# Residue swaps in a nanobody against a Rieske domain protein

The target was a Rieske domain-containing protein from a Flavobacteriales bacterium.

Target sequence: MPRYLIIPIIICTLSLSECRNNSNEHTIPDVRVNIDIDVNLPQYNNLNFIGGWVYLKGGYNGIIVHRSTVDVLAAYERQAPYLVEEGCRIDVDSNGVTCRDHCSGSEWLLFDGQLVKGPAPYPLKQYRSSFDGVRLSIRN

Starting nanobody, numbered sequentially along the chain: QVQLQESGGGLVQPGGSLRLSCAASGDISGAVLMGWYRQSPGKQRELVATITSGGIAVHVYSVKGRFTISRENAKNAWYLQMNSLKPEDTGVYYCHALFSSGASSWGQGTQVTVSS

Predicted complex (target, then binder):
């Protein structure tokens, strides 16, 4: 019956998650991000220096904020974009320039989120940020 | 308005070496990151190596141990020493500077071809 074979929509309804589940196990699910901080507060003092960074709660598994230039506070998702269901978080290295996922050994450059070392296949997931010199807003 | 110019590209056999140079036409004291990117045919430009104003060098894994980024502040220049070249290193190599303002400067690119 051609109608029940268009039921690939119904079979695809039963297996819609399978079609999406087969696409990419390294893709981080979108979650709402709506964070505002005042960079003058003492806990954020590191953000007043180029190369400074802090961790924030939020996003899928945390956020790294990095002061990349005078005008740019970059906000990255801390969940590694590799085997996301394993839940491995990215740690900033002691040099303050790279970060890594200790589970996989993947590494990234904090200044622009670019991949330095696999097996992760993607750059860091980056949230939109705006900075007016005092307030940092992070949104997705 | 800093202008960047690459030199040192060319044709080389596998296992050979090249040294790329990037010369800046102006003051680069405001640069926070200097680097090299490459673009293979049909692919996007990809990171090769960077060096911070503080001298911290980062090389992507595929070139680590074979390529070395360095800089010479007195000459407003930085370099990419490329050893043990492989055919997969073929591409157009661009030098790059990221300034404290967030502005970027890019060179025009120099061709590197590794083939027998």
């Amino acid at each position: 019956m051609p109608r029940y074979l268009i039921i690939p929509i119904i079979i695809c309804t039963l297996s819609l998650s399978e079609c999406r589940n087969n696409s990419n196990e390294h893709t981080i699910p979108d979650v709402r991000v709506n964070i505002d901080i005042d960079v003058n507060l003492p806990q954020y003092n590191n953000l007043n220096f180029i190369g400074g960074w802090v961790y924030l709660k939020g996003g899928y598994n945390g956020i790294i904020v990095h002061r990349s230039t005078v005008d740019v506070l970059a906000a990255y998702e801390r969940q590694a974009p590799y085997l996301v269901e394993e839940g491995c978080r990215i740690d900033v290295d002691s040099n303050g320039v790279t970060c890594r996922d200790h589970c996989s050994g993947s590494e990234w450059l904090l200044f622009d989120g670019q991949l330095v070392k696999g097996p992760a296949p993607y750059p860091l997931k980056q949230y939109r940020s705006s900075f007016d010199g005092v307030r940092l807003s992070i949104r997705n | 308005q800093v202008q960047l110019q690459e030199s040192g590209g060319g044709l080389v056999q596998p296992g050979g070496s090249l040294r790329l140079s990037c010369a800046a036409s102006g003051d680069i004291s405001g640069a926070v990151l200097m680097g090299w990117y490459r673009q293979s045919p049909g692919k996007q430009r990809e990171l090769v190596a960077t060096i911070t104003s503080g001298g911290i060098a980062v090389h992507v894994y595929s070139v680590k141990g074979r390529f070395t980024i360095s800089r010479e502040n007195a000459k407003n220049a930085w370099y990419l020493q490329m050893n043990s070249l492989k055919p997969e290193d073929t591409g157009v190599y661009y030098c790059h500077a990221l300034f404290s303002s967030g502005a970027s400067s890019w060179g025009q690119g120099t061709q590197v071809t590794v083939s027998s």

All structures and outcomes described here were computed rather than measured, and real binding may differ.

## V32R/L98P/S100G

Benchmarked against the starting design, the V32R/L98P/S100G mutant ranked far lower for predicted binding. Binder V32 in CDR1 had rested against target I50, and binder L98 in CDR3 against target T69, while binder S100 made backbone hydrogen bonds with target T69 and V70. The mutant could not be placed reliably. Adding a charge at a hydrophobic contact, or reshaping CDR3 with proline and glycine, may have been responsible. The starting sequence remained the working design.

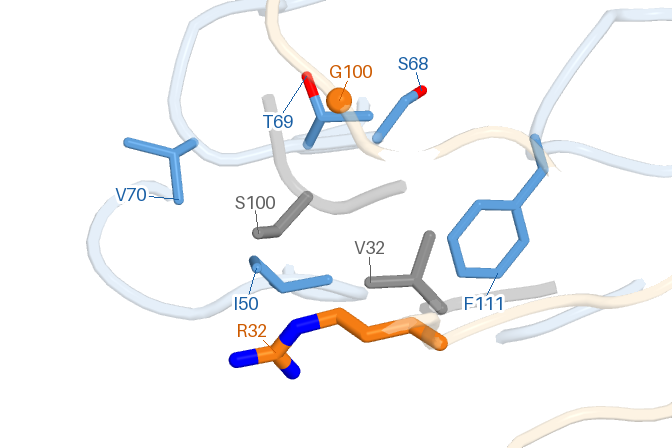
V32R and S100G overlaid on the earlier pose near target I50, T69 and V70, with old side chains gray, new ones orange and target residues blue. The close-ups each come from a single predicted structure, whose polar contacts are dashed; only those that persist from model to model count as bonds in the text.

## V32P/T50Y/S100T

In terms of predicted binding, V32P/T50Y/S100T was a long step backward from the working design. Proline replaced the binder valine beside target I50, tyrosine enlarged binder T50, which had only grazed target L109, and threonine added a branch where the binder backbone paired with target V70. No dependable complex emerged, so backbone strain and crowding were only possible explanations.

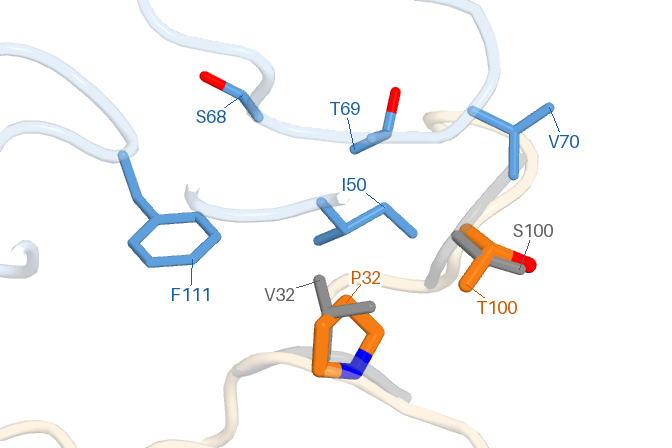
S100T and V32P overlaid on the earlier pose near target I50, T69 and V70.

## G30N/S101H/A103T

For binding to the target, G30N/S101H/A103T was predicted to be highly beneficial. Binder positions 30 and 103 had no persistent contact before or after. Binder S101 had brushed target T69 and D71, and the histidine brushed V70 and D71. A larger hydrogen-bond donor might suit the neighborhood of an aspartate, but such faint contacts did not explain so large a gain. All three swaps entered the working design.

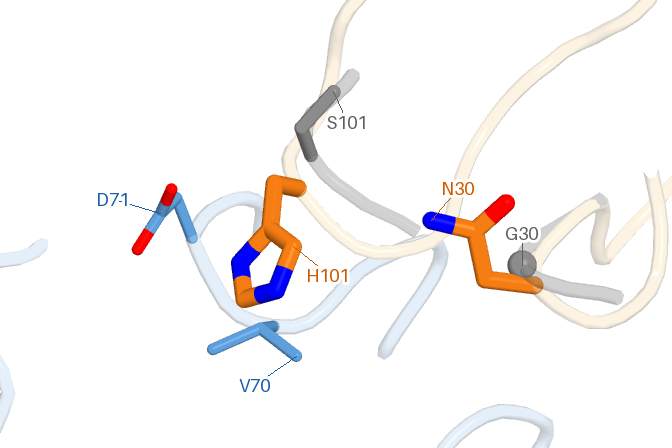
S101H and G30N, shown with target V70 and D71.

## L98F/S100L/S104T

With L98F/S100L/S104T, binding was expected to be far poorer than for the working design. Binder L98 had leaned on target T69, binder S100 had paired with the backbone of target V70, and binder S104 had no regular partner. The mutant's placement was uncertain. Enlarging two nearby side chains may have disturbed the fit of CDR3, and the swaps were dropped.

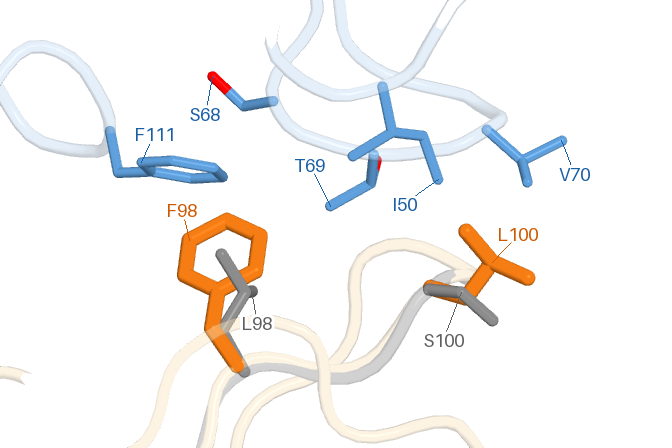
S100L and L98F overlaid on the earlier pose near target I50, T69, V70 and F111.

## T50K/F99E/S100L

As for T50K/F99E/S100L, the nanobody ended up with worse predicted binding than the working design. Binder K50 lay more firmly against target L109 than threonine had and formed a salt bridge with target D112. Binder L100 kept the backbone bond to target V70 and added nonpolar contact with target I50 and V70. Binder E99, like the phenylalanine before it, only skimmed target T69.

The added contacts did not explain the loss. Removing water from the new charges, or giving up the aromatic ring at position 99, may have outweighed them. None of the swaps was kept.

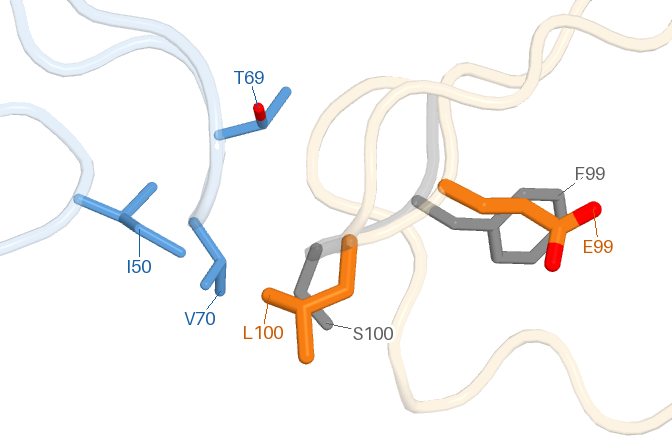
S100L and F99E with target I50, T69 and V70.

## A31V/A57T/L98F

When A31V/A57T/L98F was modeled, it appeared to impair binding severely relative to the working design. Binder positions 31 and 57 made no lasting contact in either form. Binder F98 left target T69, the leucine's partner, for target F111, while binder L47 and T50 settled against target L109. Aromatic rings often pair well, but here the pairing may have come with a less favorable seating of the nanobody. The mutant was set aside.

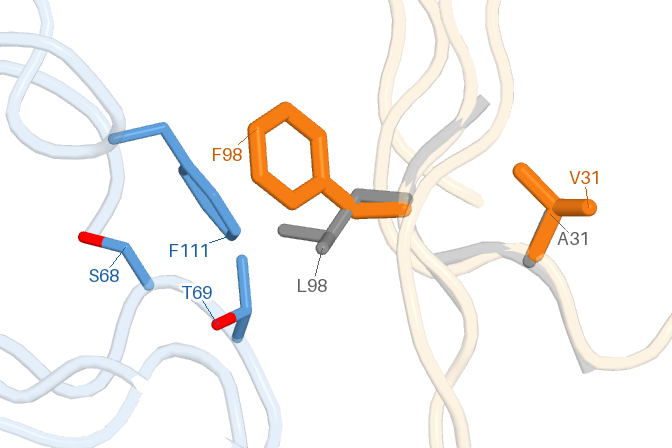
L98F and A31V with target S68, T69 and F111, the earlier binder overlaid on the new pose.

## T50M/V58Y/L98Q

Compared with the working design, the T50M/V58Y/L98Q mutant ranked far lower for computed binding. Binder V58 in CDR2 had nestled against target T98 and V116, binder T50 had lightly touched target L109, and binder L98 had met target T69. The new contacts could not be established. Tyrosine may have been too bulky for the valine's site, or glutamine too polar to replace leucine.

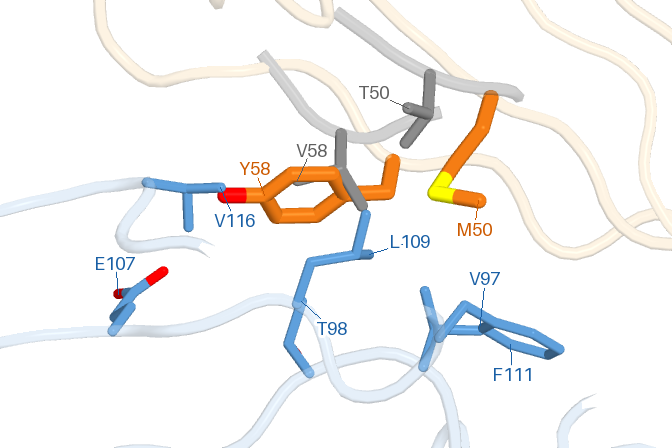
V58Y and T50M near target T98, L109 and V116.

## H101G/T103A/S104E

In predicted binding, H101G/T103A/S104E was a major setback from the working design. It removed the binder histidine at the edge of target V70 and D71 and changed two CDR3 positions without regular partners. No trustworthy arrangement was found. The mutant erased two of the earlier accepted swaps, which suggested that they mattered, although the added flexibility or negative charge could also have done the harm.

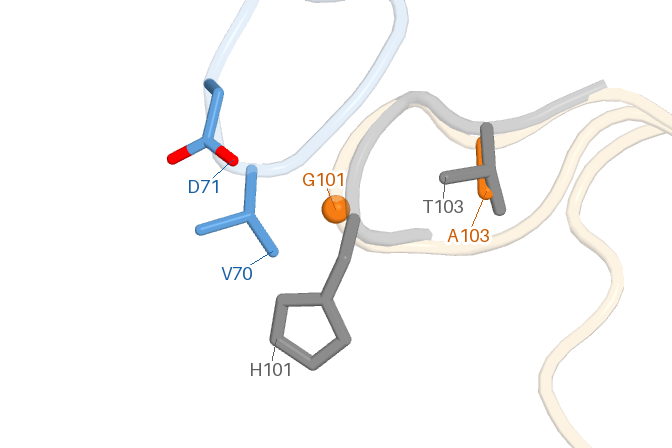
H101G and T103A overlaid on the earlier pose, with target V70 and D71.

## L98F/S100L

For modeled binding, L98F/S100L was strongly detrimental relative to the working design. Binder L100 again reached target I50 and V70 and preserved the backbone bond to V70. Binder F98 exchanged the leucine's contact with target T69 for one with target D112. A carboxylate is generally a poor partner for the face of a phenyl ring, which made L98F a plausible cause, though the pair did not isolate it.

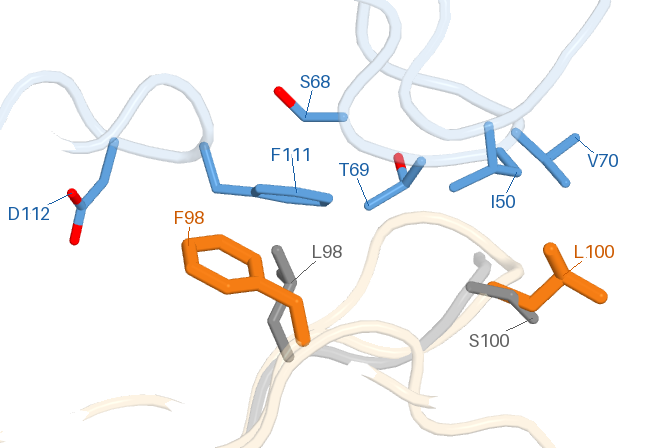
S100L and L98F with target I50, T69, V70 and D112.

## S100L/G102S

With S100L/G102S in place, binding was predicted to be much poorer than for the working design. Binder L100 added hydrophobic contact with target I50 and V70 while retaining the backbone pairing. Binder S102 hydrogen-bonded to target T69, which glycine had scarcely reached. Both changes looked favorable locally, so the contacts left the loss unexplained. The working design stayed as it was.

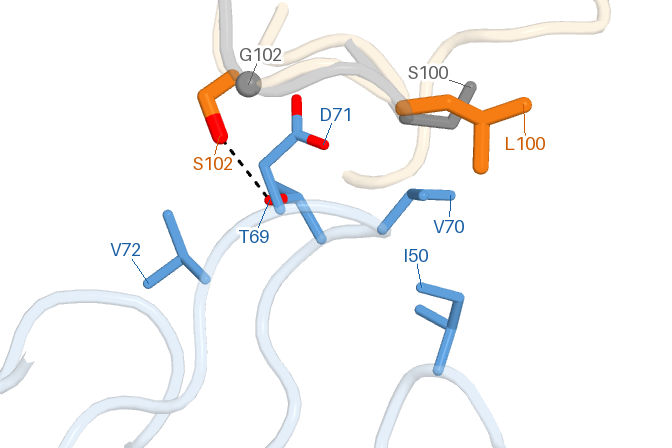
S100L and G102S with target I50, T69 and V70.

## T52S/L98F/G102F

As for T52S/L98F/G102F, predicted binding ended up far worse than that of the working design. Serine removed a methyl group from binder T52, which had sat against target V97. Phenylalanines replaced binder L98 and G102, both neighbors of target T69. The mutant had no well-defined position on the target, but two large rings may have overcrowded that region.

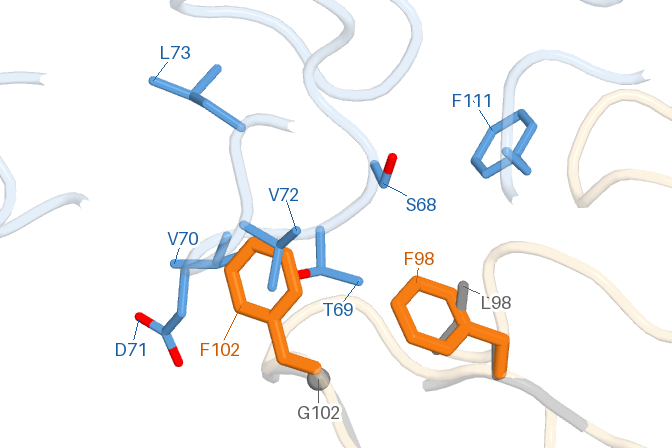
L98F and G102F overlaid on the earlier pose near target T69, V72 and F111.

## L33I/T52L/S100T

Modeling L33I/T52L/S100T suggested that it greatly weakened binding relative to the working design. Binder L33 had lain against the ring of target F111, binder T52 against target V97, and binder S100 along the backbone of target V70. The new geometry was unresolved. Even conservative swaps alter shape, and branching next to the backbone at positions 33 and 100, or extra length at 52, may have fitted poorly.

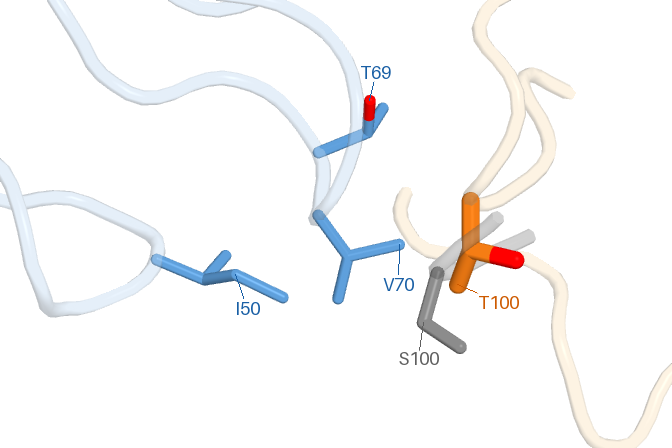
S100T near target I50, T69 and V70.

## V32L/T52V/I56L

Set against the working design, the V32L/T52V/I56L mutant ranked much lower for predicted binding. Binder V32 had contacted target I50 and F111, while binder T52 and I56 shared target V97. All the replacements were hydrophobic, yet no credible complex resulted. These patches may have required particular shapes, or the threonine hydroxyl may have helped to organize CDR2.

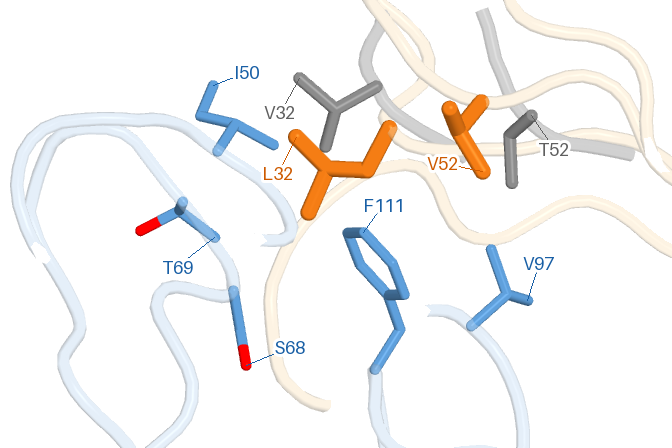
V32L and T52V near target I50, V97 and F111.

## L33Y/V58T/S100Y

In terms of computed binding, L33Y/V58T/S100Y fell far behind the working design. Tyrosines replaced binder L33, beside target F111, and binder S100, beside target V70. Threonine put a hydroxyl where binder V58 had offered only hydrocarbon to target T98 and V116. Either bulk or polarity could have been at fault, and without a reliable structure the two could not be separated.

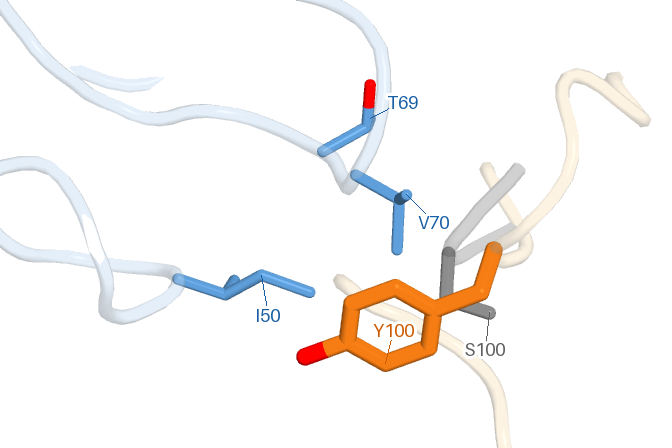
S100Y overlaid on the earlier pose near target I50, T69 and V70.

## F99W/G102S

For binding to the target, F99W/G102S was predicted to be beneficial compared with the working design. Binder W99 touched target T69 as lightly as phenylalanine had, while binder S102 turned glycine's glancing contact with T69 into a hydrogen bond. That bond may have helped, but it had also formed in the unfavorable S100L/G102S mutant, so it did not ensure a gain. Both swaps were carried forward.

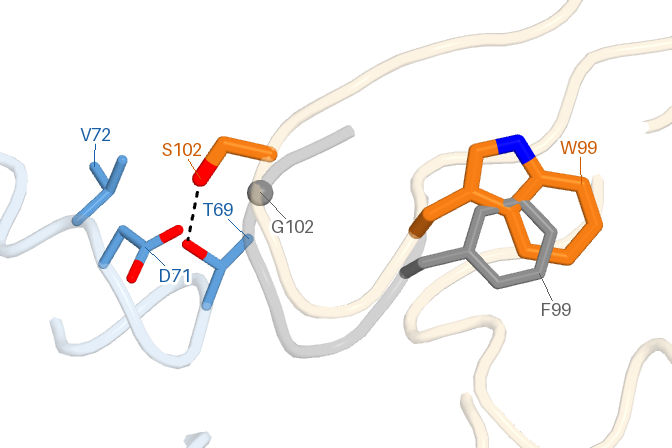
G102S and F99W with target T69, D71 and V72.

## A31V/G54D/S100L

Once A31V/G54D/S100L was made, binding was expected to be better than for the updated working design. Binder positions 31 and 54 still had no consistent partners. Binder L100 kept the serine's backbone bond to target V70 and added contact with the hydrophobic target residues I50 and V70. Elsewhere, binder I56 gained contact with target N95.

Leucine had made the same contacts in mutants that lost. Its value may have depended on its neighbors, now including W99 and S102, or the other two swaps may have acted indirectly. All three joined the working design.

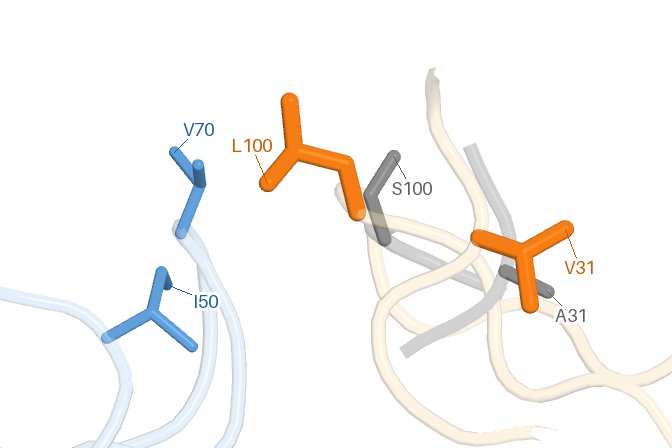
S100L and A31V with target I50 and V70.

## H59F/S102Y

In the model, H59F/S102Y appeared to impair binding sharply relative to the working design. Binder H59 had made only marginal contact with target V116, whereas binder S102 had both pressed against and hydrogen-bonded to target T69. The mutant could not be positioned with confidence. Tyrosine holds its hydroxyl much farther out than serine does and may have been unable to preserve the bond, although H59F could also have contributed.

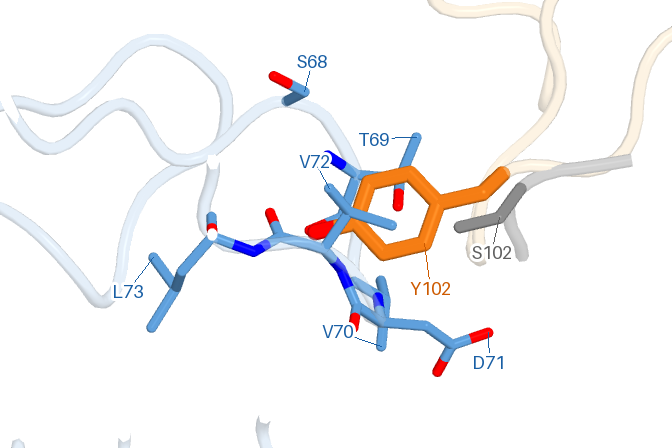
S102Y overlaid on the earlier pose near target T69, D71 and V72.

## V58I/W99S

Benchmarked against the working design, the V58I/W99S mutant ranked lower for predicted binding. Binder I58 retained the valine's contacts with target T98 and V116 and extended to target V97. Binder T50 closed on target L109, but binder I56 lost target N95. Binder S99 grazed target T69 as tryptophan had. A shift in CDR2, or the loss of a ring that supported CDR3, might have explained the decline. Neither swap was retained.

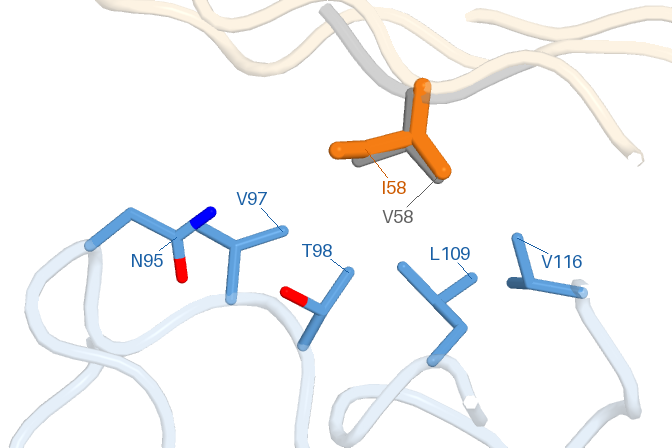
V58I with target N95, V97, T98, L109 and V116.

## G30N/A31V/G54D/F99W/S100L/S101H/G102S/A103T

The best design overall combined G30N/S101H/A103T, F99W/G102S and A31V/G54D/S100L. Its predicted binding was far better than that of the starting nanobody, and its interface was modeled with confidence.

Final sequence: QVQLQESGGGLVQPGGSLRLSCAASGDISNVVLMGWYRQSPGKQRELVATITSDGIAVHVYSVKGRFTISRENAKNAWYLQMNSLKPEDTGVYYCHALWLHSTSSWGQGTQVTVSS

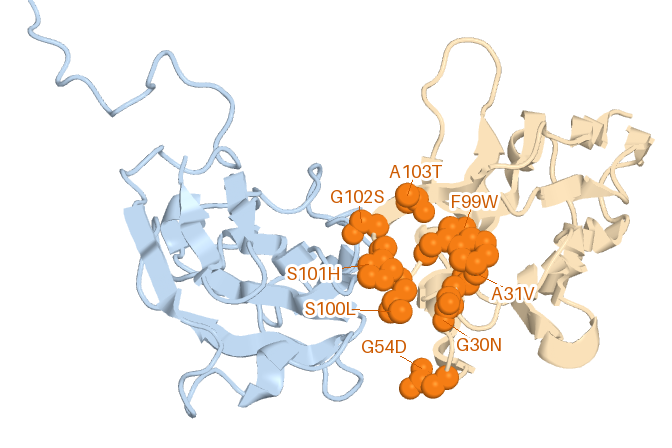
The whole final complex, with the target pale blue, the binder pale orange and the side chains that differ from the start as orange spheres.

## What the predictions favored

The predictions favored a CDR3 that met target T69, V70 and D71 with both nonpolar contact and hydrogen bonds. Binder L98 and the small, hydrogen-bonding S102 engaged target T69. Binder L100 covered target I50 and V70 and paired with the V70 backbone, while binder H101 lay against V70 and hydrogen-bonded to target D71. Every accepted design had an aromatic residue at binder position 99.

Elsewhere, they favored the original compact, mostly aliphatic side chains: binder V32 on target I50, binder L33 on target F111, binder T52 and I56 on target V97, and binder V58 on target T98 and V116. In the framework, binder Y37 hydrogen-bonded to target D112, and binder Y61 paired with the backbone of target V116 and rested on target K117. Neither tyrosine was varied.

The predictions argued against replacing binder L98, enlarging binder T50, reshaping the CDR1 and CDR2 contacts, or placing an aromatic ring at binder position 102. Every mutant with such a change lost, although each carried other swaps too. Added contacts alone, even a salt bridge, did not ensure better predicted binding, and L100 and S102 were favored only in certain combinations.